User: The target is MsrA, a bacterial peptide methionine sulfoxide reductase, which repairs oxidized methionine.

Target sequence: MTETQDEARDGAGTTETATFGAGCFWKPESAFKQLEGVVETAVGYEGGTVENPSYEQVCSGTTGHAEVCEVSYDPERISYEQLLDRFWRLHDATQVDRQGPDVGTQYRSVIFAHTPQQAELAEAAREREQGRVKAPIATSIEPAQTFWRAEEYHQCYLENRQSPAQMLRELIGR

Starting minibinder, 81 residues: SLEELAERLLDDPDGMERQLRSMTPKEQLALFFAFLQARRRERGEEGDREAHELFSSLLFIFKAAIDDGDFDAMRPVYVAA

A model of the two together, with the target as the first chain:
């Protein structure tokens, strides 16, 4: 009997970070969390000038922040290019400062590149995606900035969702 | 203006419901945001961190109700605000 061992990679010290904005950050987080090789996700705010922003401040549309999903991944199990493939499929990248019914600069399509290699790969992927659509791709590619983790009730929203009525009862103690 | 409308609706939940039913999701969120700002001004809470955190939570719940298209879920939120 031959024993086969899949040697687990020591993942804690080898993860890389990718950051994407693709509208309201609830759906993108769920979409990336499904991928094997994604170690952790967090949703938050990035790209604006207001430090330590609240959800209310970002919703004003005046902070310059985008709603983003920060993805920690094991590059031995999933590539940045595979994350980009998911990114293009989860939203309409031709919409400017909106995603579906969600209108505002906080809902813009954006890639925050953490390295020059990520920027190069993102630019190449955008060029390829432009060949698949007729309207101009609106996605900006920007250097990564401070990621401001959003309030805990936003994290893994689709996986932990309660009804609005239940959420309100818990908020006001009823 | 949206701010003036929100101020008139602070204590008029039936009027608020009528407005929300005539609006798109973008307009619904904008009206509720203005409603929260008007309530903050009424209460003198502009610099109160606890009030900002509460309003962020209410806005989150309201956004969830908008995404569901659930007007019955919206009403308790703006009544509580």
């Amino acid at each position: 009997m031959t024993e086969t061992q899949d040697e687990a990679r020591d993942g804690a010290g080898t993860t890389e970070t990718a950051t994407f904005g693709a509208g309201c950050f609830w759906k993108p987080e769920s979409a990336f969390k499904q991928l094997e090789g994604v170690v952790e996700t967090a949703v938050g705010y990035e790209g604006g000038t207001v430090e330590n922003p609240s959800y209310e401040q970002v919703c004003s549309g005046t902070t310059g922040h985008a709603e983003v999903c920060e993805v920690s991944y094991d590059p031995e199990r999933i590539s940045y290019e595979q994350l980009l493939d998911r990114f293009w499929r989860l939203h309409d990248a031709t919409q400017v400062d909106r995603q579906g019914p969600d209108v505002g600069t906080q809902y813009r399509s954006v890639i925050f590149a953490h390295t020059p290699q990520q920027a190069e790969l993102a630019e190449a992927a955008r060029e390829r995606e432009q060949g698949r659509v007729k309207a101009p791709i609106a996605t900006s590619i920007e250097p990564a900035q401070t990621f401001w983790r959003a309030e805990e009730y936003h994290q893994c929203y689709l996986e932990n969702r309660q009804s609005p009525a239940q959420m309100l009862r818990e908020l006001i103690g009823r | 203006s949206l701010e003036e409308l929100a101020e008139r609706l602070l204590d008029d939940p039936d009027g608020m419901e009528r407005q929300l039913r005539s609006m798109t999701p973008k307009e619904q969120l904008a009206l509720f945001f203005a409603f929260l700002q008007a309530r903050r001004r009424e209460r003198g809470e502009e610099g109160d961190r606890e009030a900002h955190e509460l309003f962020s939570s209410l806005l989150f719940i309201f956004k969830a109700a908008i995404d569901d298209g659930d007007f019955d879920a919206m009403r308790p939120v703006y009544v509580a605000a």

What is the site like?

Expert: The target offers aromatic residues (W26, Y55, Y153, H154, Y157) and a nonpolar helical stretch (P164, M167, L168, L171), with charges at E56, D102, E151 and R174. The binder meets them mainly through helix 4, supported by helices 3 and 5. All structures and binding outcomes here are computational estimates, and none has been measured.

User: In helix 4, binder S56 hydrogen-bonds to the backbone of target E56 and, through its own backbone, to Y153. What does S56D do?

Expert: The predicted effect is negative. Aspartate keeps both bonds but sits near target E56 and E151, so charge repulsion is the likely cost.

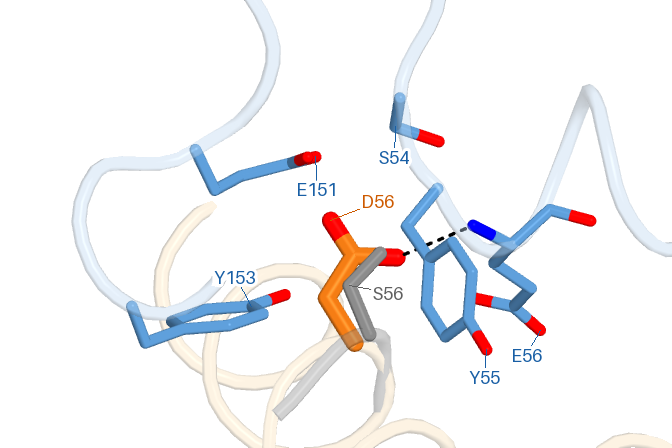
S56D near target E56, E151 and Y153, with the old side chain gray, the new one orange and target residues blue. These views use one predicted model apiece and draw its polar contacts as dashes; the discussion ignores those that don't recur across predictions.

User: Binder F60 nestles among the target's aromatics and M167, while A73 in helix 5 touches target P164. What about F60Y with A73T?

Expert: This pair has a negative predicted effect. Both residues keep their partners, and contacts with target M167 and L168 appear elsewhere, so the contacts don't explain it. Burying a hydroxyl may be costly, but neither edit is isolated.

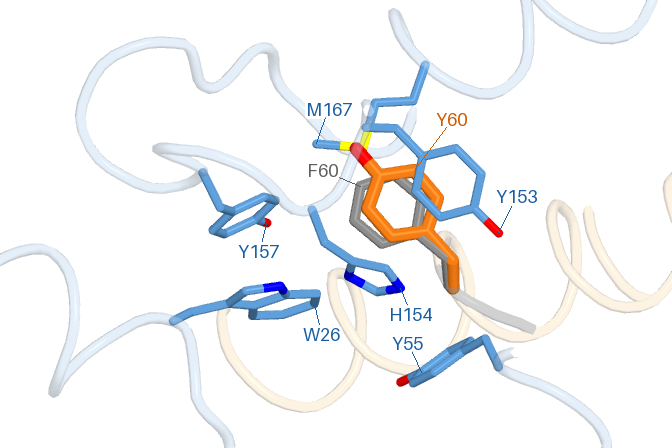
F60Y among target W26, Y55, Y153, H154, Y157 and M167.

User: Binder F33 in helix 3 lies against target E56, C59 and S60. Suppose F33Q comes with S56M, replacing the serine bonded to target E56 and Y153?

Expert: The predicted effect is strongly negative. No reliable binding arrangement emerges. Methionine may crowd the serine's position, or glutamine may pack poorly.

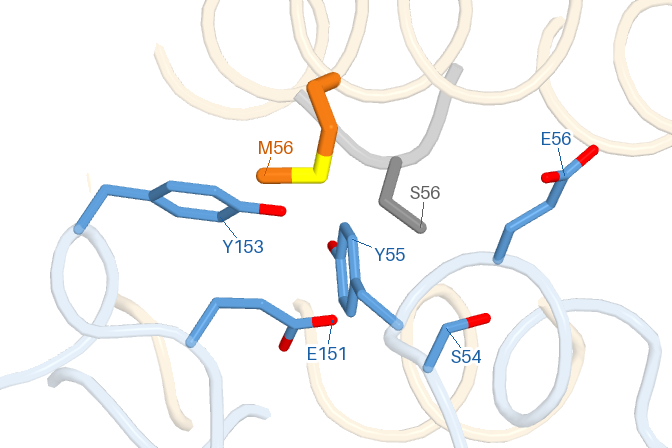
S56M overlaid on the starting pose, near target E56, E151 and Y153.

User: Binder K63 rests on target W26 and forms a salt bridge with D102. How does K63M fare?

Expert: It has a large negative predicted effect, and the binder's placement becomes uncertain. Methionine is long but uncharged, which suggests the salt bridge matters.

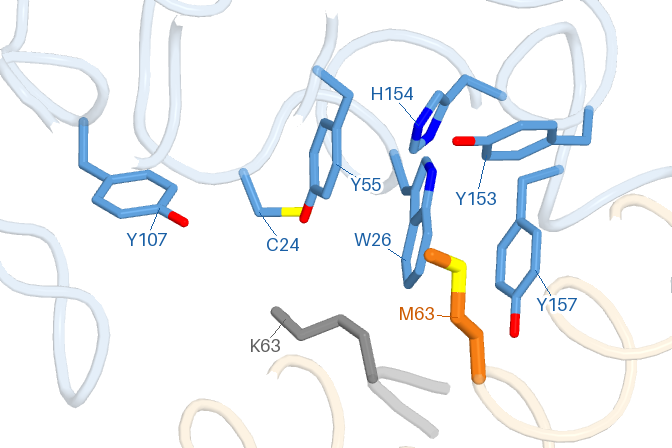
K63M with target C24, W26, Y55 and Y107.

User: Binder A64 also touches target W26. What happens with A64L?

Expert: The prediction is sharply negative, with no dependable pose to inspect. Leucine probably needs more room than the space beside the tryptophan allows.

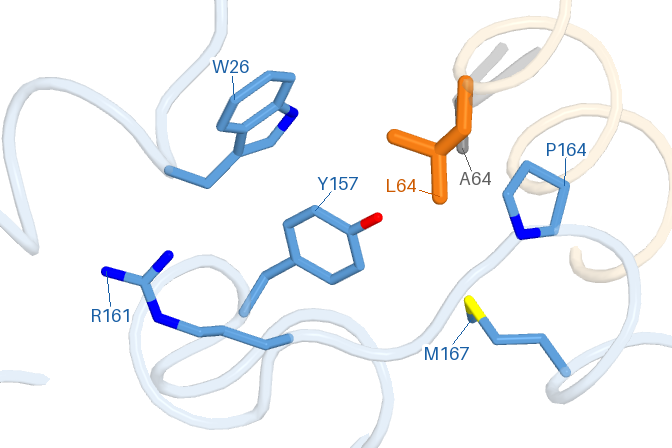
A64L beside target W26, Y157, R161, P164 and M167.

User: And I61M? That binder isoleucine contacts target P164, M167, L168 and L171.

Expert: Its predicted effect is negative. Methionine loses P164 while keeping the others, so branched isoleucine seems to fit this nonpolar surface better.

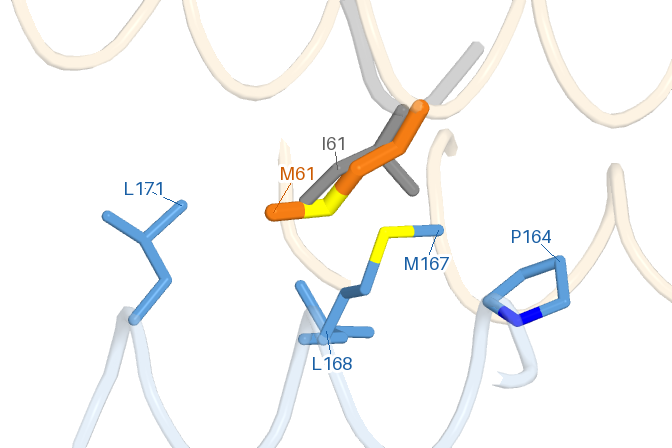
I61M against target P164, M167, L168 and L171.

User: What about A64S with A73W, changing the binder alanines that touch target W26 and P164, respectively?

Expert: Together they have a strongly negative predicted effect, leaving the pose unresolved. Serine's polarity or tryptophan's bulk could be responsible.

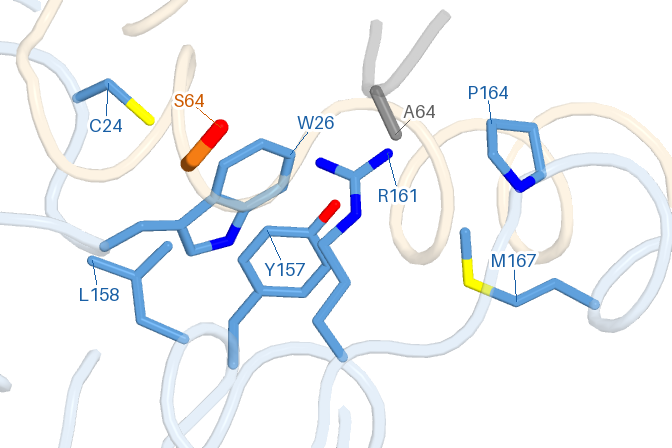
A64S superimposed on the starting pose, near target W26, Y157 and P164.

User: F60R replaces the binder ring that sits among the target's aromatics. What follows?

Expert: A large negative effect is predicted. The binder cannot be placed reliably, plausibly because this largely nonpolar pocket accommodates a charge poorly.

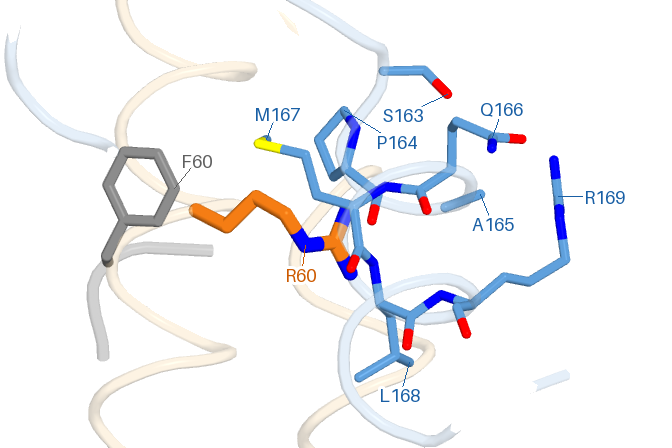
F60R overlaid on the starting pose, with target P164, M167 and L168.

User: Binder F33 contacts target E56, C59 and S60, and binder S57 touches target L171. How do F33V and S57E do together?

Expert: The predicted effect is strongly positive, and this design replaces the start as the running best. Binder E57 keeps L171, adds packing and a backbone hydrogen bond with target Y153, and forms a salt bridge with target R174. Binder V33 retains C59 and S60, but both it and binder Q37 lose contact with target E56. The new charge pair is a plausible reason, though valine may contribute.

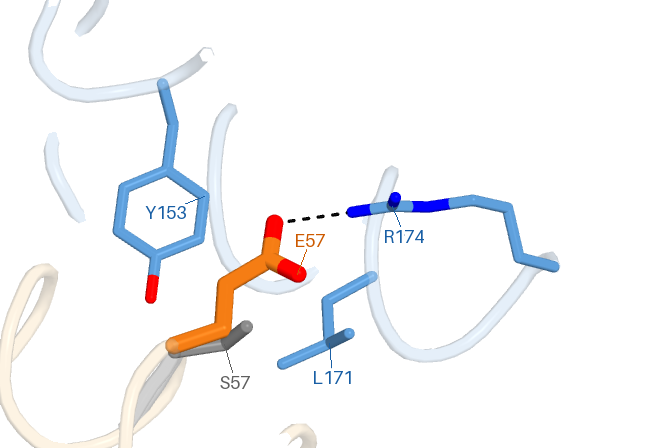
S57E with target Y153, L171 and R174.

User: On that design, binder L59 lies against target Y55, E56 and C59, and binder D67 sits near the like-charged target D102. What of L59R with D67L?

Expert: The predicted effect is heavily negative, and no trustworthy pose results. Arginine may disrupt the leucine's packing, outweighing any relief from repulsion, but D67L could also be at fault.

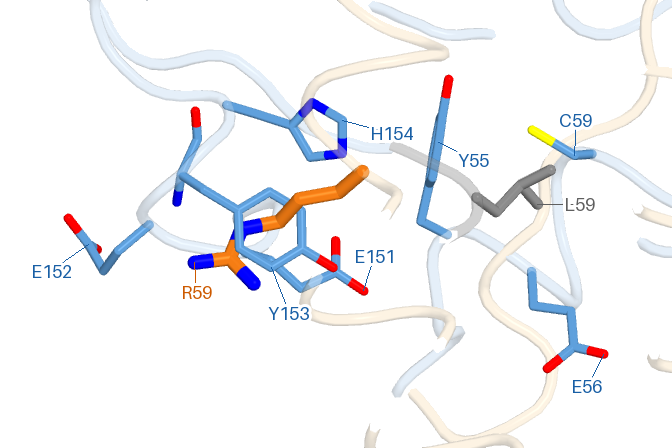
L59R placed on the running best's pose, near target Y55, E56 and C59.

User: Binder R40 forms a salt bridge with target E56. What if R40H accompanies D67S, which changes the aspartate near target D102?

Expert: The prediction comes out negative. Binder H40 and H52 hydrogen-bond to target E56, and binder S67 just grazes target W26. Losing the salt bridge may be the cost, though the edits aren't separated.

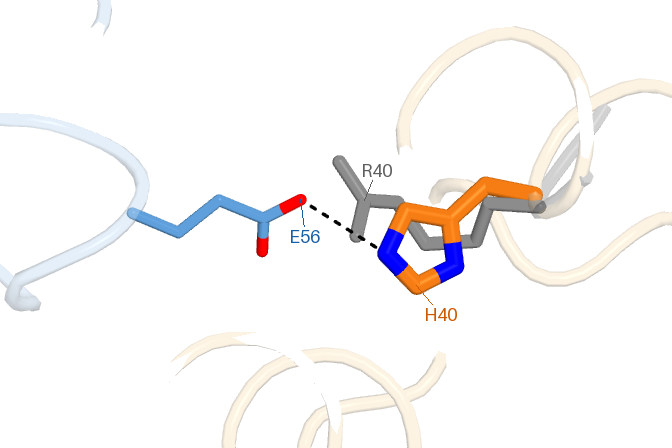
R40H beside target E56.

User: In helix 3, binder K26 touches V103 in a target loop. What does K26S do?

Expert: It has a positive predicted effect and joins the running best. Serine still touches V103, so the contacts give no clear explanation. A smaller residue may sit more easily against the loop.

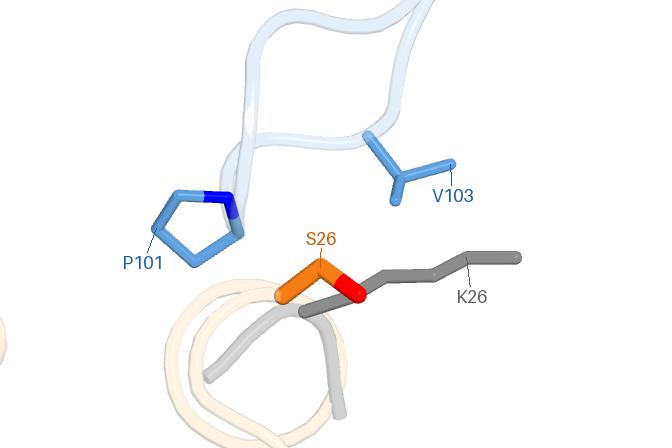
K26S next to target P101 and V103.

User: How about F60I, at the binder position that touches the target's aromatics and M167?

Expert: The predicted effect is strongly negative. Isoleucine keeps target W26, Y55, Y153 and H154 but misses Y157 and M167. Binder V33 also loses target C59 and S60, while binder S56 trades its hydrogen bond with target Y153 for one with E151. Filling this pocket seems to take a broad, flat ring.

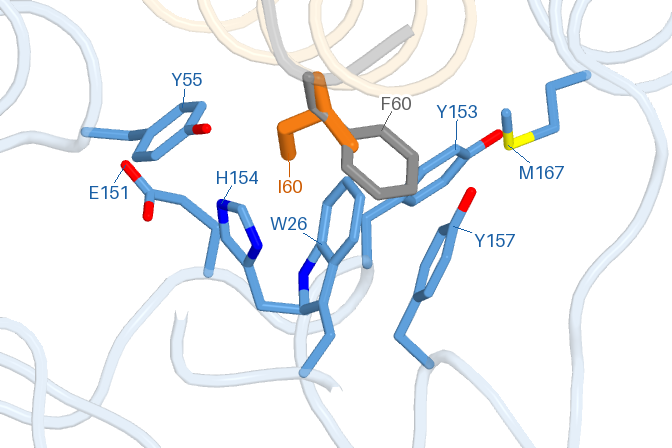
F60I amid target W26, Y55, Y153, H154, Y157 and M167.

User: Binder S26 now rests against target V103. And S26F?

Expert: A strongly negative effect is predicted, without a settled pose. Serine ranks above both lysine and phenylalanine, consistent with limited room here.

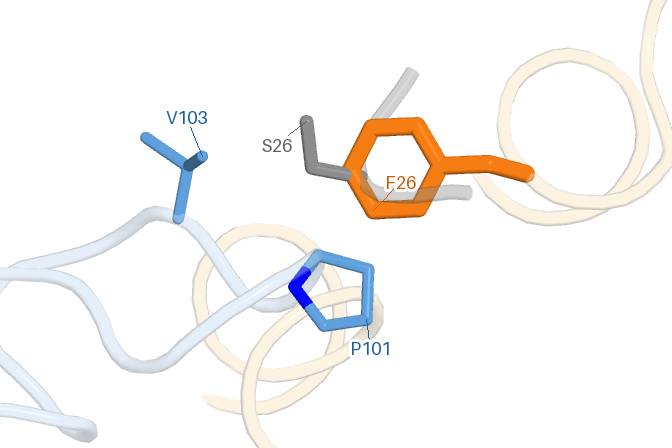
S26F overlaid on the running best's pose, beside target P101 and V103.

User: Binder E57 contacts target Y153, L171 and R174, and binder K63 contacts target W26 and D102. What comes of E57M with K63R?

Expert: Their predicted effect is negative. Binder M57 keeps Y153 and L171 but loses the R174 salt bridge. Binder R63 keeps its partners and adds target C24 and a hydrogen bond to Y107, while binder D67 no longer sits close to D102. The lost bridge may outweigh these apparent gains, although neither edit appears alone.

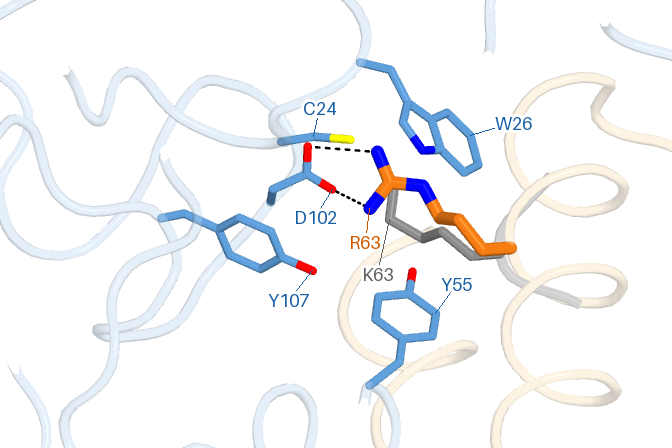
K63R with target C24, W26, Y55, D102 and Y107.

User: Binder F55 only brushes target E56 in the running best. What about F55A?

Expert: The predicted effect is positive, so the edit is kept. Alanine makes similarly faint contact, leaving the gain unexplained. Perhaps a bulky nonpolar ring is unhelpful beside that glutamate.

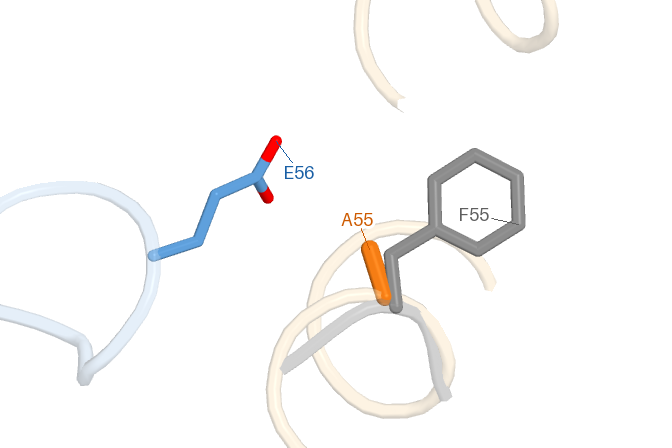
F55A near target E56.

User: Which design ranks highest overall?

Expert: The one carrying K26S, F33V, F55A and S57E. Its predicted binding is far better than the start's, and its interface is modelled with confidence.

Its sequence: SLEELAERLLDDPDGMERQLRSMTPSEQLALFVAFLQARRRERGEEGDREAHELASELLFIFKAAIDDGDFDAMRPVYVAA

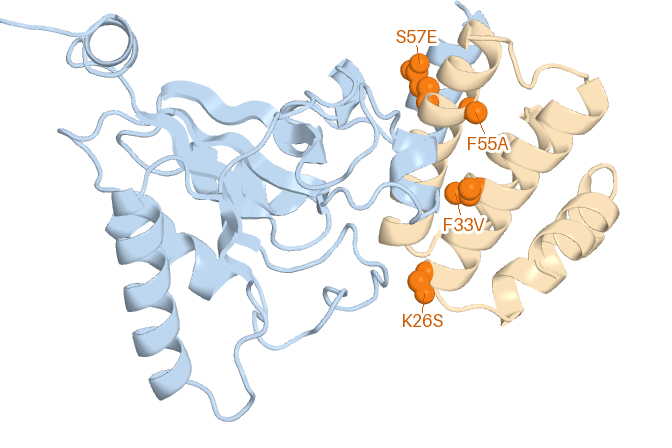
The whole complex, with the target pale blue, the binder pale orange and side chains that differ from the start as orange spheres.

User: What does this target want from a binder?

Expert: The predictions favor a nonpolar core on binder helix 4: F60 in the aromatic pocket, branched I61 on the nonpolar stretch, small A64 against target W26 and probably L59 beside target Y55. Around it they favor complementary charges, pairing binder K63, E57 and R40 with target D102, R174 and E56, respectively. Small residues are preferred at binder positions 26 and 55, with serine at 56 and possibly valine at 33. The evidence for positions 33, 40, 57 and 59 comes only from paired edits.

They disfavor an acid at binder position 56, bulk at 26 or 64, a charged or aliphatic replacement for F60, and giving up those salt bridges. Extra contacts alone do not ensure better predicted binding.